# Editing a minibinder against a Salipiger SCP domain

The target is an SCP domain-containing protein from Salipiger, and the sequence shown may be just one domain of it. Its binding site combines an exposed strand edge with neighboring helices and loops.

Target sequence: MAAGCAVSTSTPEVASQGKSQGNLRLAAAPAPSVSLNDFRTANGRQALKRSPRLQAAAEAHARDMARMGRMTHRGSNGSEVSDRVLQQGYRFGRVAENIAETGRGPDRVMDLWINSPSHRRNMLIKDVTHYGMARNGDYYALVVARRR

Starting binder, 66 residues: MKIKRIRFEGEVYYYDEENDVLYFSYTDEDGDKLSSYERGLDKLTDSELRELGFVYNPEEDVWEEQ

A model of the two together, with the target as the first chain:
């Protein structure tokens, strides 16, 4: 147990205090470098565990979108995310997917998702426990889910 | 098959009641594209939407957040 000489080299706890832009907490979050779990815990949610099965589903779909050359939830074989996670052996009770197409890299994707109510809602679902997240070229897929 | 349209925080979601799927798709002004999809156990019946504070607008055929 560390004594009262705790390390003082860490950055200030209130990172957003020095620049008030009149924004709500969402706009002040460092979205470009923020991980899913950092965003979840900052918003009072439990961190998710990465699932190899959800990861495989996300990777396959990101690859499929890149091969198709378009962003869509429907896979080239007609599958939806629910079908894809079941195909990997993940029996979901709840499943959600965020996808994106951008040439500006993964920090841009997190920013876009966090600032979109529907995408932010999926990132903050209370009762999911697992995730998978993948990129292939300009195509991105995040899958979050809870087992049945 | 009926698709409900639900306006929430400035976005219009599409809810496929038969399959219990909620989705949204958007292309921003820079041409970046986003889409979200959820399938879960929570049904969004007319009664549930009213309990959540939505009011049906028959002229636009959309459930609107108050």
């Amino acid at each position: 147990m560390a004594a009262g000489c705790a390390v003082s080299t860490s950055t200030p706890e209130v990172a957003s205090q020095g620049k008030s832009q009149g924004n709500l907490r969402l706009a002040a979050a460092p979205a470009p470098s923020v991980s899913l779990n950092d965003f979840r815990t900052a918003n009072g949610r439990q961190a998710l565990k990465r699932s190899p099965r959800l990861q495989a589903a996300a990777e396959a779909h990101a690859r499929d979108m890149a091969r198709m050359g378009r962003m869509t939830h429907r896979g080239s074989n007609g599958s939806e995310v629910s079908d894809r996670v079941l195909q990997q052996g993940y029996r979901f009770g709840r499943v959600a997917e965020n996808i994106a197409e951008t040439g500006r890299g993964p920090d841009r994707v997190m920013d876009l998702w966090i600032n979109s109510p529907s995408h932010r809602r999926n990132m903050l679902i209370k009762d999911v426990t697992h995730y998978g997240m993948a990129r292939n070229g300009d195509y991105y897929a995040l899958v979050v889910a809870r087992r049945r | 098959m009926k698709i409900k349209r639900i306006r929430f925080e400035g976005e219009v979601y599409y809810y496929d009641e038969e399959n219990d799927v909620l989705y949204f798709s958007y292309t921003d002004e820079d041409g970046d594209k986003l889409s979200s999809y959820e399938r879960g156990l929570d049904k969004l019946t007319d009664s549930e939407l009213r309990e959540l504070g939505f009011v049906y607008n028959p002229e636009e055929d959309v459930w609107e957040e108050q």

The binder's fourth strand pairs with the target's backbone at Val95, Glu97, Ile99 and Glu101. Acidic binder residues face target Arg104 and Arg108, while other parts of the binder's sheet meet the helix around target Ser118.

All structures and outcomes here are computed, and none has been tested by experiment. Each variant is compared with its parent, the best design up to that point.

## K33R and L34F

Set against the parent, the K33R and L34F variant is predicted to bind about equally well. Binder Arg33 keeps lysine's salt bridge and backbone bond to target Glu101 and also reaches Ala15 and Ser16. Binder Phe34 still rests on target Leu112 and His119, adding Ala100 and Ser116. Charge and hydrophobic character are preserved, and the extra contacts bring no evident benefit. The parent stays.

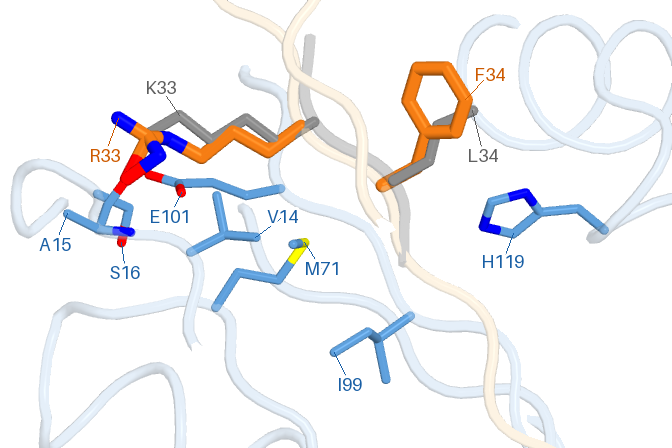
K33R and L34F near target Met71, Glu101 and His119, with the old binder laid onto the new pose, old side chains gray, new ones orange and target residues blue. Each close-up shows one of several predicted models, with close polar atoms joined by dashes; the description keeps to bonds found in a majority of the models.

## R39P and D42G

If the binder acquires R39P and D42G, the complex is predicted to be far more stable. Binder Arg39 lies against target Phe92 and forms a backbone hydrogen bond with Val95. Proline, which lacks an amide hydrogen, simply rests against that valine. Binder position 42 has no lasting contact before or after.

The pose shifts, and binder Tyr13 engages target Arg121 while some other polar contacts disappear. Proline's rigidity may favor this seating, though glycine's flexibility could also contribute. Both edits carry forward.

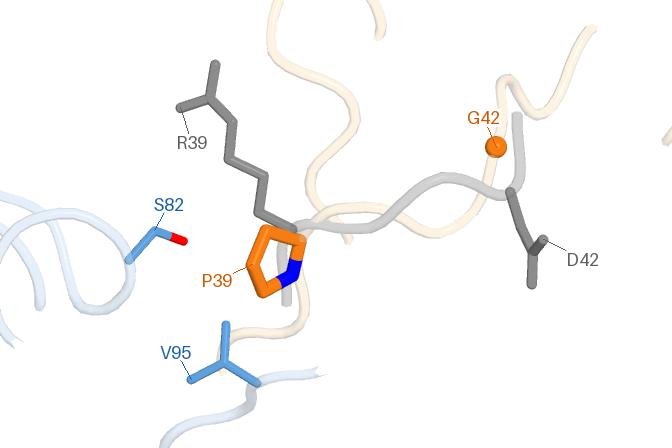
R39P and D42G with target Ser82 and Val95, the old binder laid onto the new pose.

## D30N and L34F

In a word, the prediction for D30N with L34F is worse. Binder Asn30 remains against target Arg104 but, being uncharged, loses the salt bridge to Arg108. Binder Phe34 trades target Trp113 for Ala100, and in the shifted pose binder Ser35 loses its backbone bond to target His73. Either edit could be responsible, and neither is kept.

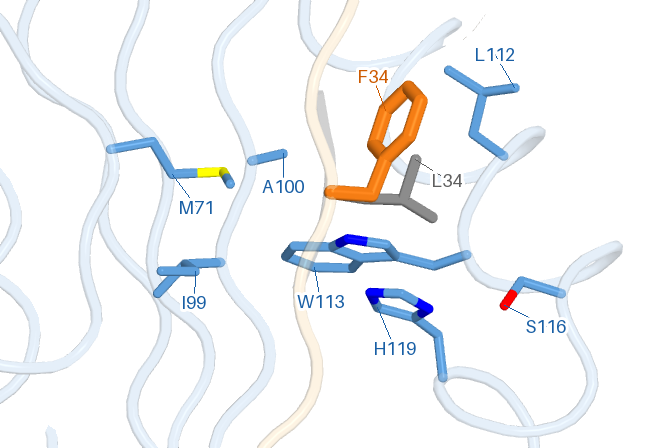
L34F among target Ala100, Leu112, Trp113 and His119.

## Y23F and S25D

With Y23F and S25D present, the binder's predicted hold stays about the same. Neither original residue has a lasting target contact, and afterward binder Phe23 only grazes target Ser118. As the pose moves, binder Leu22 and Glu38 gain contact with target Arg121 and Ala96, respectively, while binder Glu11 loses hydrogen bonds to target Ser116 and the Ser118 backbone. Gains and losses may cancel, and the parent stays.

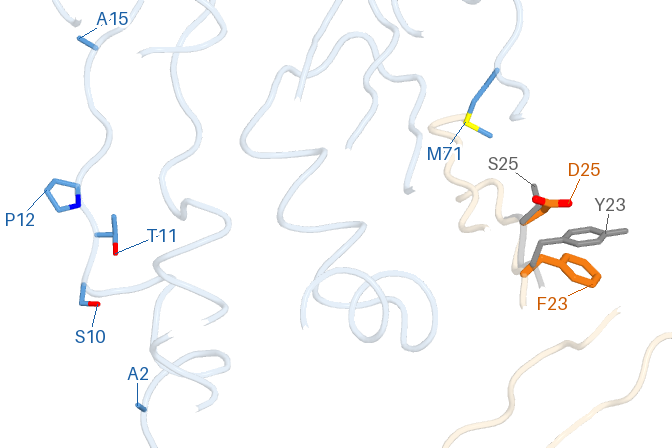
Y23F and S25D with target Ser10, Thr11, Pro12 and Met71.

## F24L and E29H

Compared with the parent, the F24L and E29H variant is predicted to bind more weakly. Binder Leu24 touches target Ser118 as phenylalanine does, and binder position 29 stays off the interface. The pose shifts and binder Glu11 loses its bond to target Ser116, but the previous variant tolerates that loss. A flat ring may support the helix better, though the contacts do not settle this. Both edits are dropped.

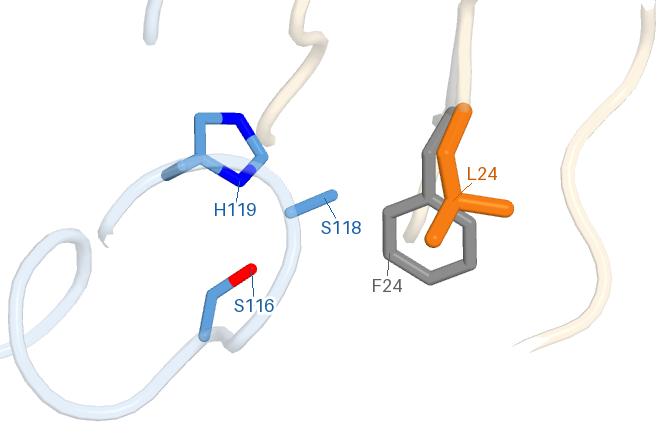
F24L beside target Ser116, Ser118 and His119.

## F24N and T27L

Once the binder takes on F24N and T27L, the modelled complex is far less stable. The small, polar Asn24 only skims target Ser118 and His119, and binder position 27 has no regular partner in either form. Binder Tyr26 gains contact with target Ser116, but binder Glu9, Glu11 and Ser35 all lose interactions. Removing the aromatic surface plausibly unsettles the sheet against the helix. The parent stays.

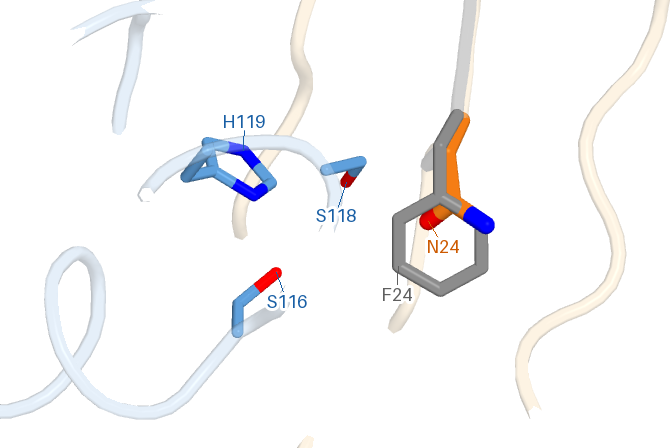
F24N with target Ser116, Ser118 and His119.

## D30Y and D32Q

The short verdict on D30Y with D32Q is far worse predicted binding. Binder Tyr30 still touches target Arg104, and binder Gln32 retains the hydrogen bond to target Thr102, but the aspartates' salt bridges to target Arg104 and Arg108 are gone. Binder Asp28 also loses its bridge to the latter. Since much of the packing survives, lost charge pairing is the likely cause. Neither edit is kept.

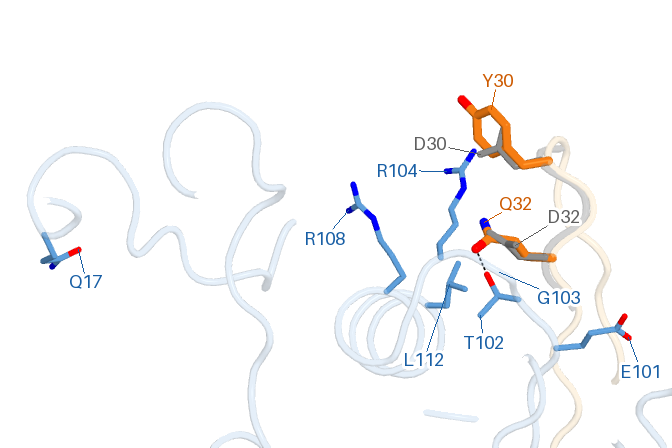
D30Y and D32Q near target Thr102, Arg104, Arg108 and Leu112.

## E9D and P39R

Given E9D and P39R, the binder's grip is expected to loosen sharply. Binder Asp9 keeps glutamate's contact with target Pro117. Restoring binder Arg39 recovers target Phe92 and the Val95 backbone bond and adds a hydrogen bond to Ser82, yet binder Tyr13 lets go of target Arg121. This partial reversal of the earlier shift suggests that overall seating matters more than local bonds. The parent stays.

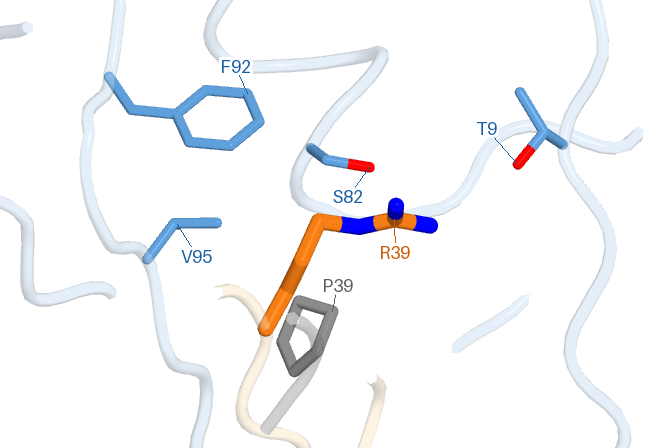
P39R near target Ser82, Phe92 and Val95.

## E29M and P39V

Next to the parent, the E29M and P39V variant is predicted to bind far more weakly. Binder position 29 again makes no lasting contact. Binder Val39 keeps touching target Val95, regains the backbone bond there and reaches Phe92, with further gains elsewhere. The contacts do not explain the decline, but a second poor result without proline points toward its backbone constraint. Both edits are dropped.

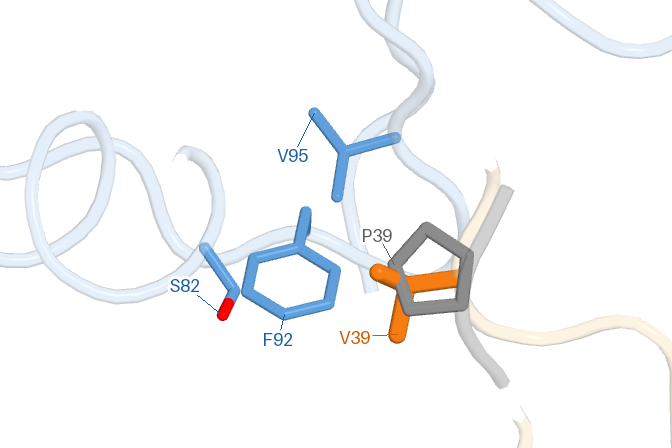
P39V beside target Ser82, Phe92 and Val95.

## Y23T and E38L

Assuming the binder gains Y23T and E38L, the complex is predicted to be more stable. Binder position 23 remains off the interface. Binder Leu38 gives up glutamate's salt bridges to target Arg94 and Arg121 and only brushes the surface around Ala96 and Ile125.

In the shifted pose, target Arg121 exchanges packing against binder Tyr13 for binder Phe8 and forms a salt bridge with binder Glu9. This rearrangement may explain the gain, though neither edit is tested alone. Both carry forward.

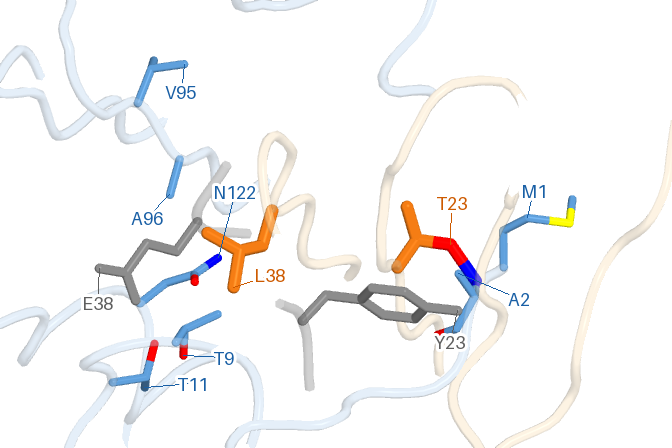
Y23T and E38L with target Thr9, Thr11, Val95, Ala96 and Asn122.

## V21L and L34P

Put briefly, the prediction for V21L with L34P is far worse. No reliable bound arrangement emerges, so the new contacts are unknown. In the parent, binder Val21 is off the interface, while binder Leu34 sits against target Leu112, Trp113 and His119. Proline in the middle of the pairing strand would probably distort it and remove hydrophobic bulk. The parent stays.

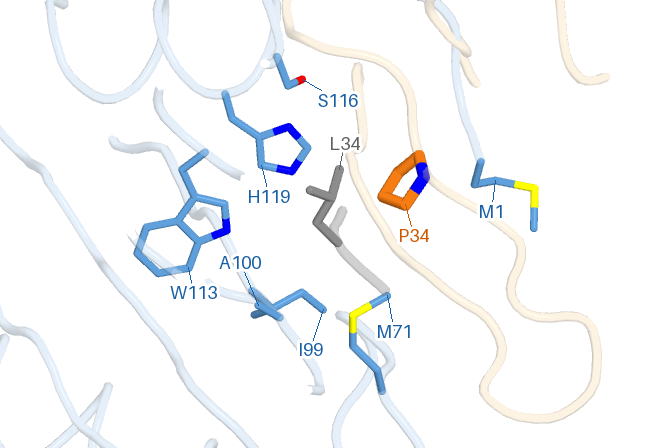
L34P laid onto the parent's pose, near target Ile99, Trp113 and His119.

## L38E and L52K

With L38E and L52K in place, the predicted hold is essentially unchanged. Binder Glu38 recovers its salt bridges to target Arg94 and Arg121, and the latter packs against binder Tyr13 again instead of Phe8. Position 52, in the binder's helix, has no regular target partner. Leucine at binder position 38 thus seems dispensable, unless L52K masks its loss. Neither edit is adopted here.

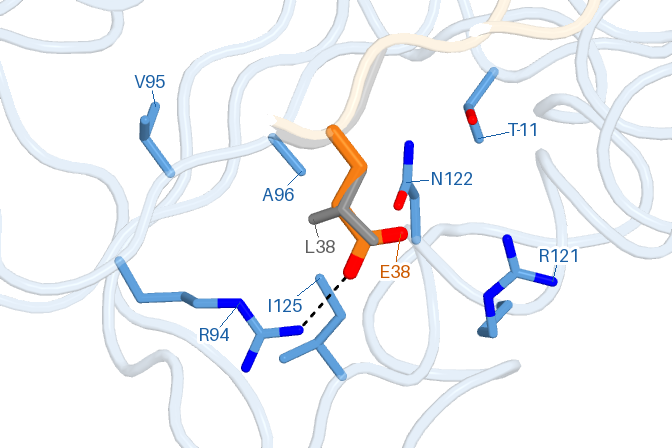
L38E among target Arg94, Ala96, Arg121 and Ile125.

## V12I and Y37S

Relative to the parent, the V12I and Y37S variant has far weaker predicted binding. Binder position 12 stays out of contact. Binder Ser37 keeps target His73 and the backbone bond to Glu97, and gains a bond to Asn122, but loses tyrosine's reach to Glu80 and Val81. Binder Phe8 and Glu11 also lose contacts around the target helix. These losses may act together, and a contribution from V12I cannot be excluded. The parent stays.

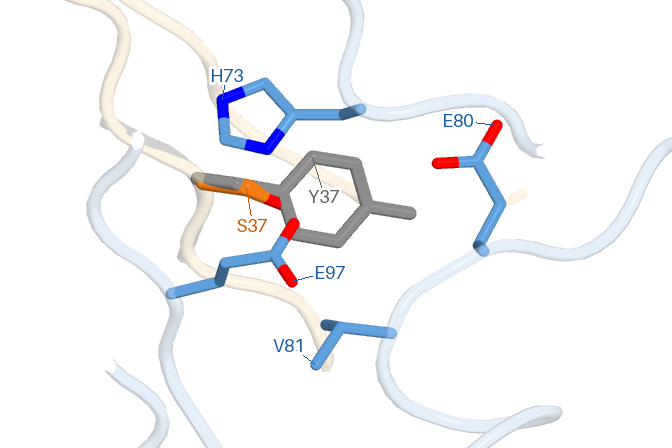
Y37S with target His73, Glu80, Val81 and Glu97.

## E9D and F24I

Should the binder acquire E9D and F24I, the complex is expected to be less stable. The shorter binder Asp9 loses the salt bridge to target Arg121, and binder Ile24 hardly reaches target Ser118. Binder Glu11 also loses hydrogen bonds to target Ser116 and Ser118 as the pose moves. Both edits reduce reach toward the same helix, so either may be responsible. Both are dropped.

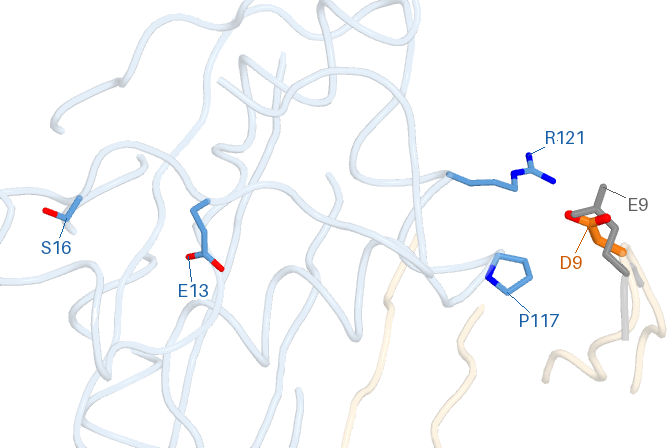
E9D near target Pro117 and Arg121.

## E9R and S35Y

Summed up, E9R with S35Y is predicted to be far worse, and the binder cannot be placed with confidence. In the parent, binder Ser35 hydrogen-bonds to target His73 while its backbone bonds to Ile99 and His119, a setting probably too tight for tyrosine. Binder Arg9 would also put a positive charge where glutamate pairs with target Arg121. Crowding and repulsion are both plausible, and the parent stays.

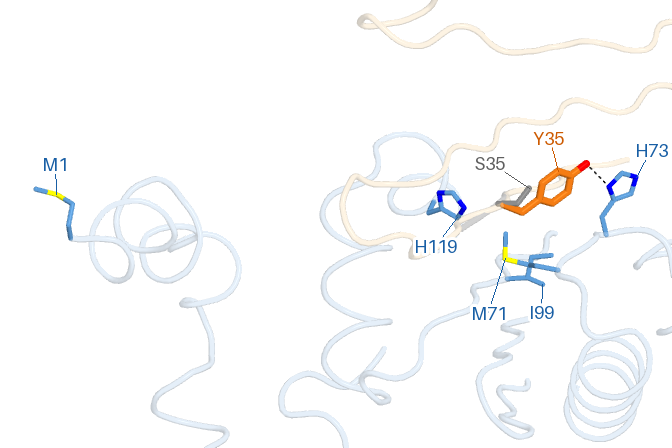
S35Y among target Met71, His73, Ile99 and His119.

## L41I and L52K

Provided L41I and L52K are present, the binder's hold is predicted to tighten. Neither binder loop position 41 nor helix position 52 contacts the target consistently, before or after, so the contacts offer no explanation. Branched isoleucine might restrain the loop following the pairing strand, or lysine might suit the helix better. Both edits carry forward.

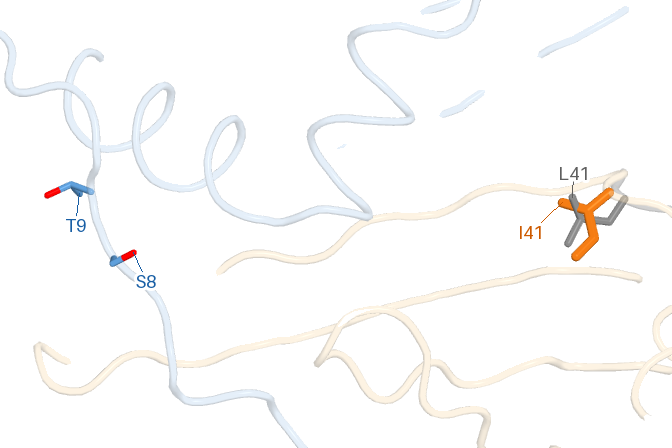
L41I with target Ser8 and Thr9.

## G31A and S36T

Against the parent, the G31A and S36T variant is predicted to bind far more weakly, with no dependable bound structure. In the parent, binder Gly31 grazes target Glu101, while binder Ser36 nestles against target Ser118 and His119 and hydrogen-bonds to both. Each edit adds only a methyl group. Threonine may crowd the helix, or alanine may disfavor a backbone shape open to glycine. Neither is kept.

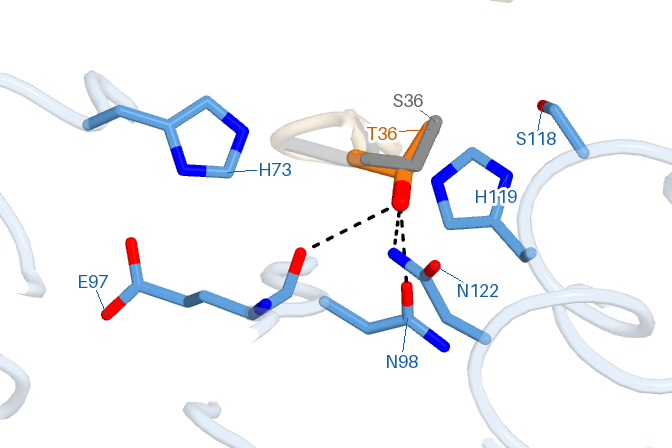
S36T near target Asn98, Ser118, His119 and Asn122.

## D30N and L34F on the current parent

When this parent acquires D30N and L34F, the modelled complex is about as stable as before. Binder Asn30 again loses the bridge to target Arg108, and binder Phe34 gains target Ala100 while leaving Trp113 and His119. This time the backbone of binder Tyr37 gains a bond to target Asn122, which may compensate. The same pair is unfavorable on an earlier parent, so its effect appears to depend on the surrounding sequence. The parent stays.

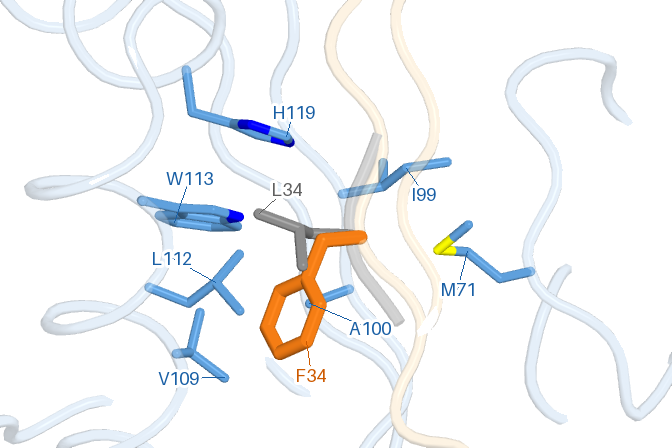
L34F with target Ala100, Val109, Leu112 and Trp113.

## L34Y and Y37T

In a word, the predicted effect of L34Y with Y37T is neutral. Binder Tyr34 keeps target Leu112 and His119 and exchanges Trp113 for Ala100 and Ser116. Binder Thr37 loses target Glu80 and Val81, as serine does, so that loss alone seems insufficient to explain the Y37S variant. Unlike serine, threonine also packs against target Glu97, and its branched shape suits a strand. Neither edit is adopted.

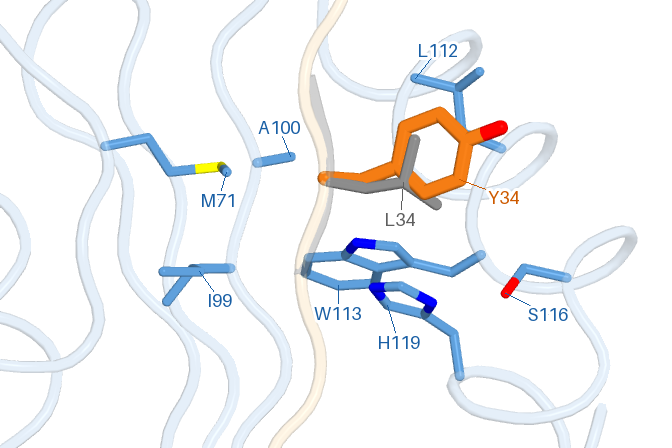
L34Y among target Ala100, Leu112, Ser116 and His119.

## What this target wants from a binder

The best design carries Y23T, E38L, R39P, L41I, D42G and L52K. Its interface is modelled with confidence, and its predicted binding is far better than that of the starting binder.

Final sequence: MKIKRIRFEGEVYYYDEENDVLTFSYTDEDGDKLSSYLPGIGKLTDSELREKGFVYNPEEDVWEEQ

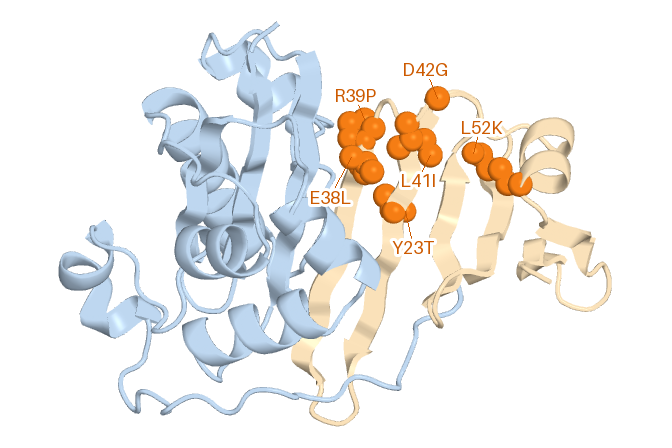
The whole final complex, with the target pale blue, the binder pale orange and side chains that differ from the start as orange spheres.

The predictions favor a binder strand whose positions 33, 35 and 37 pair with the backbone of target Glu101, Ile99 and Glu97. Along that binder strand, lysine or arginine suits position 33, leucine or an aromatic ring can cover target Leu112 from position 34, and small serines appear best left at 35 and 36. Tyrosine, or threonine alongside L34Y, serves at 37. Proline is favored at the strand's end, position 39, even at the cost of a backbone bond.

On the flanks, the predictions favor binder aspartates at 28, 30 and 32 facing target Arg104 and Arg108, with some latitude at 30. Around the target helix bearing Ser118 and Arg121, they favor binder glutamates at 9 and 11 and aromatic rings at 8, 13 and 24.

The models disfavor variants that neutralize binder positions 30 and 32 together, put proline at 34 or serine at 37, enlarge 35 or 36, or replace Phe24 or Pro39. Because the edits come in pairs, these preferences remain inferences. Added contacts do not reliably improve predicted binding, while edits outside the interface sometimes do.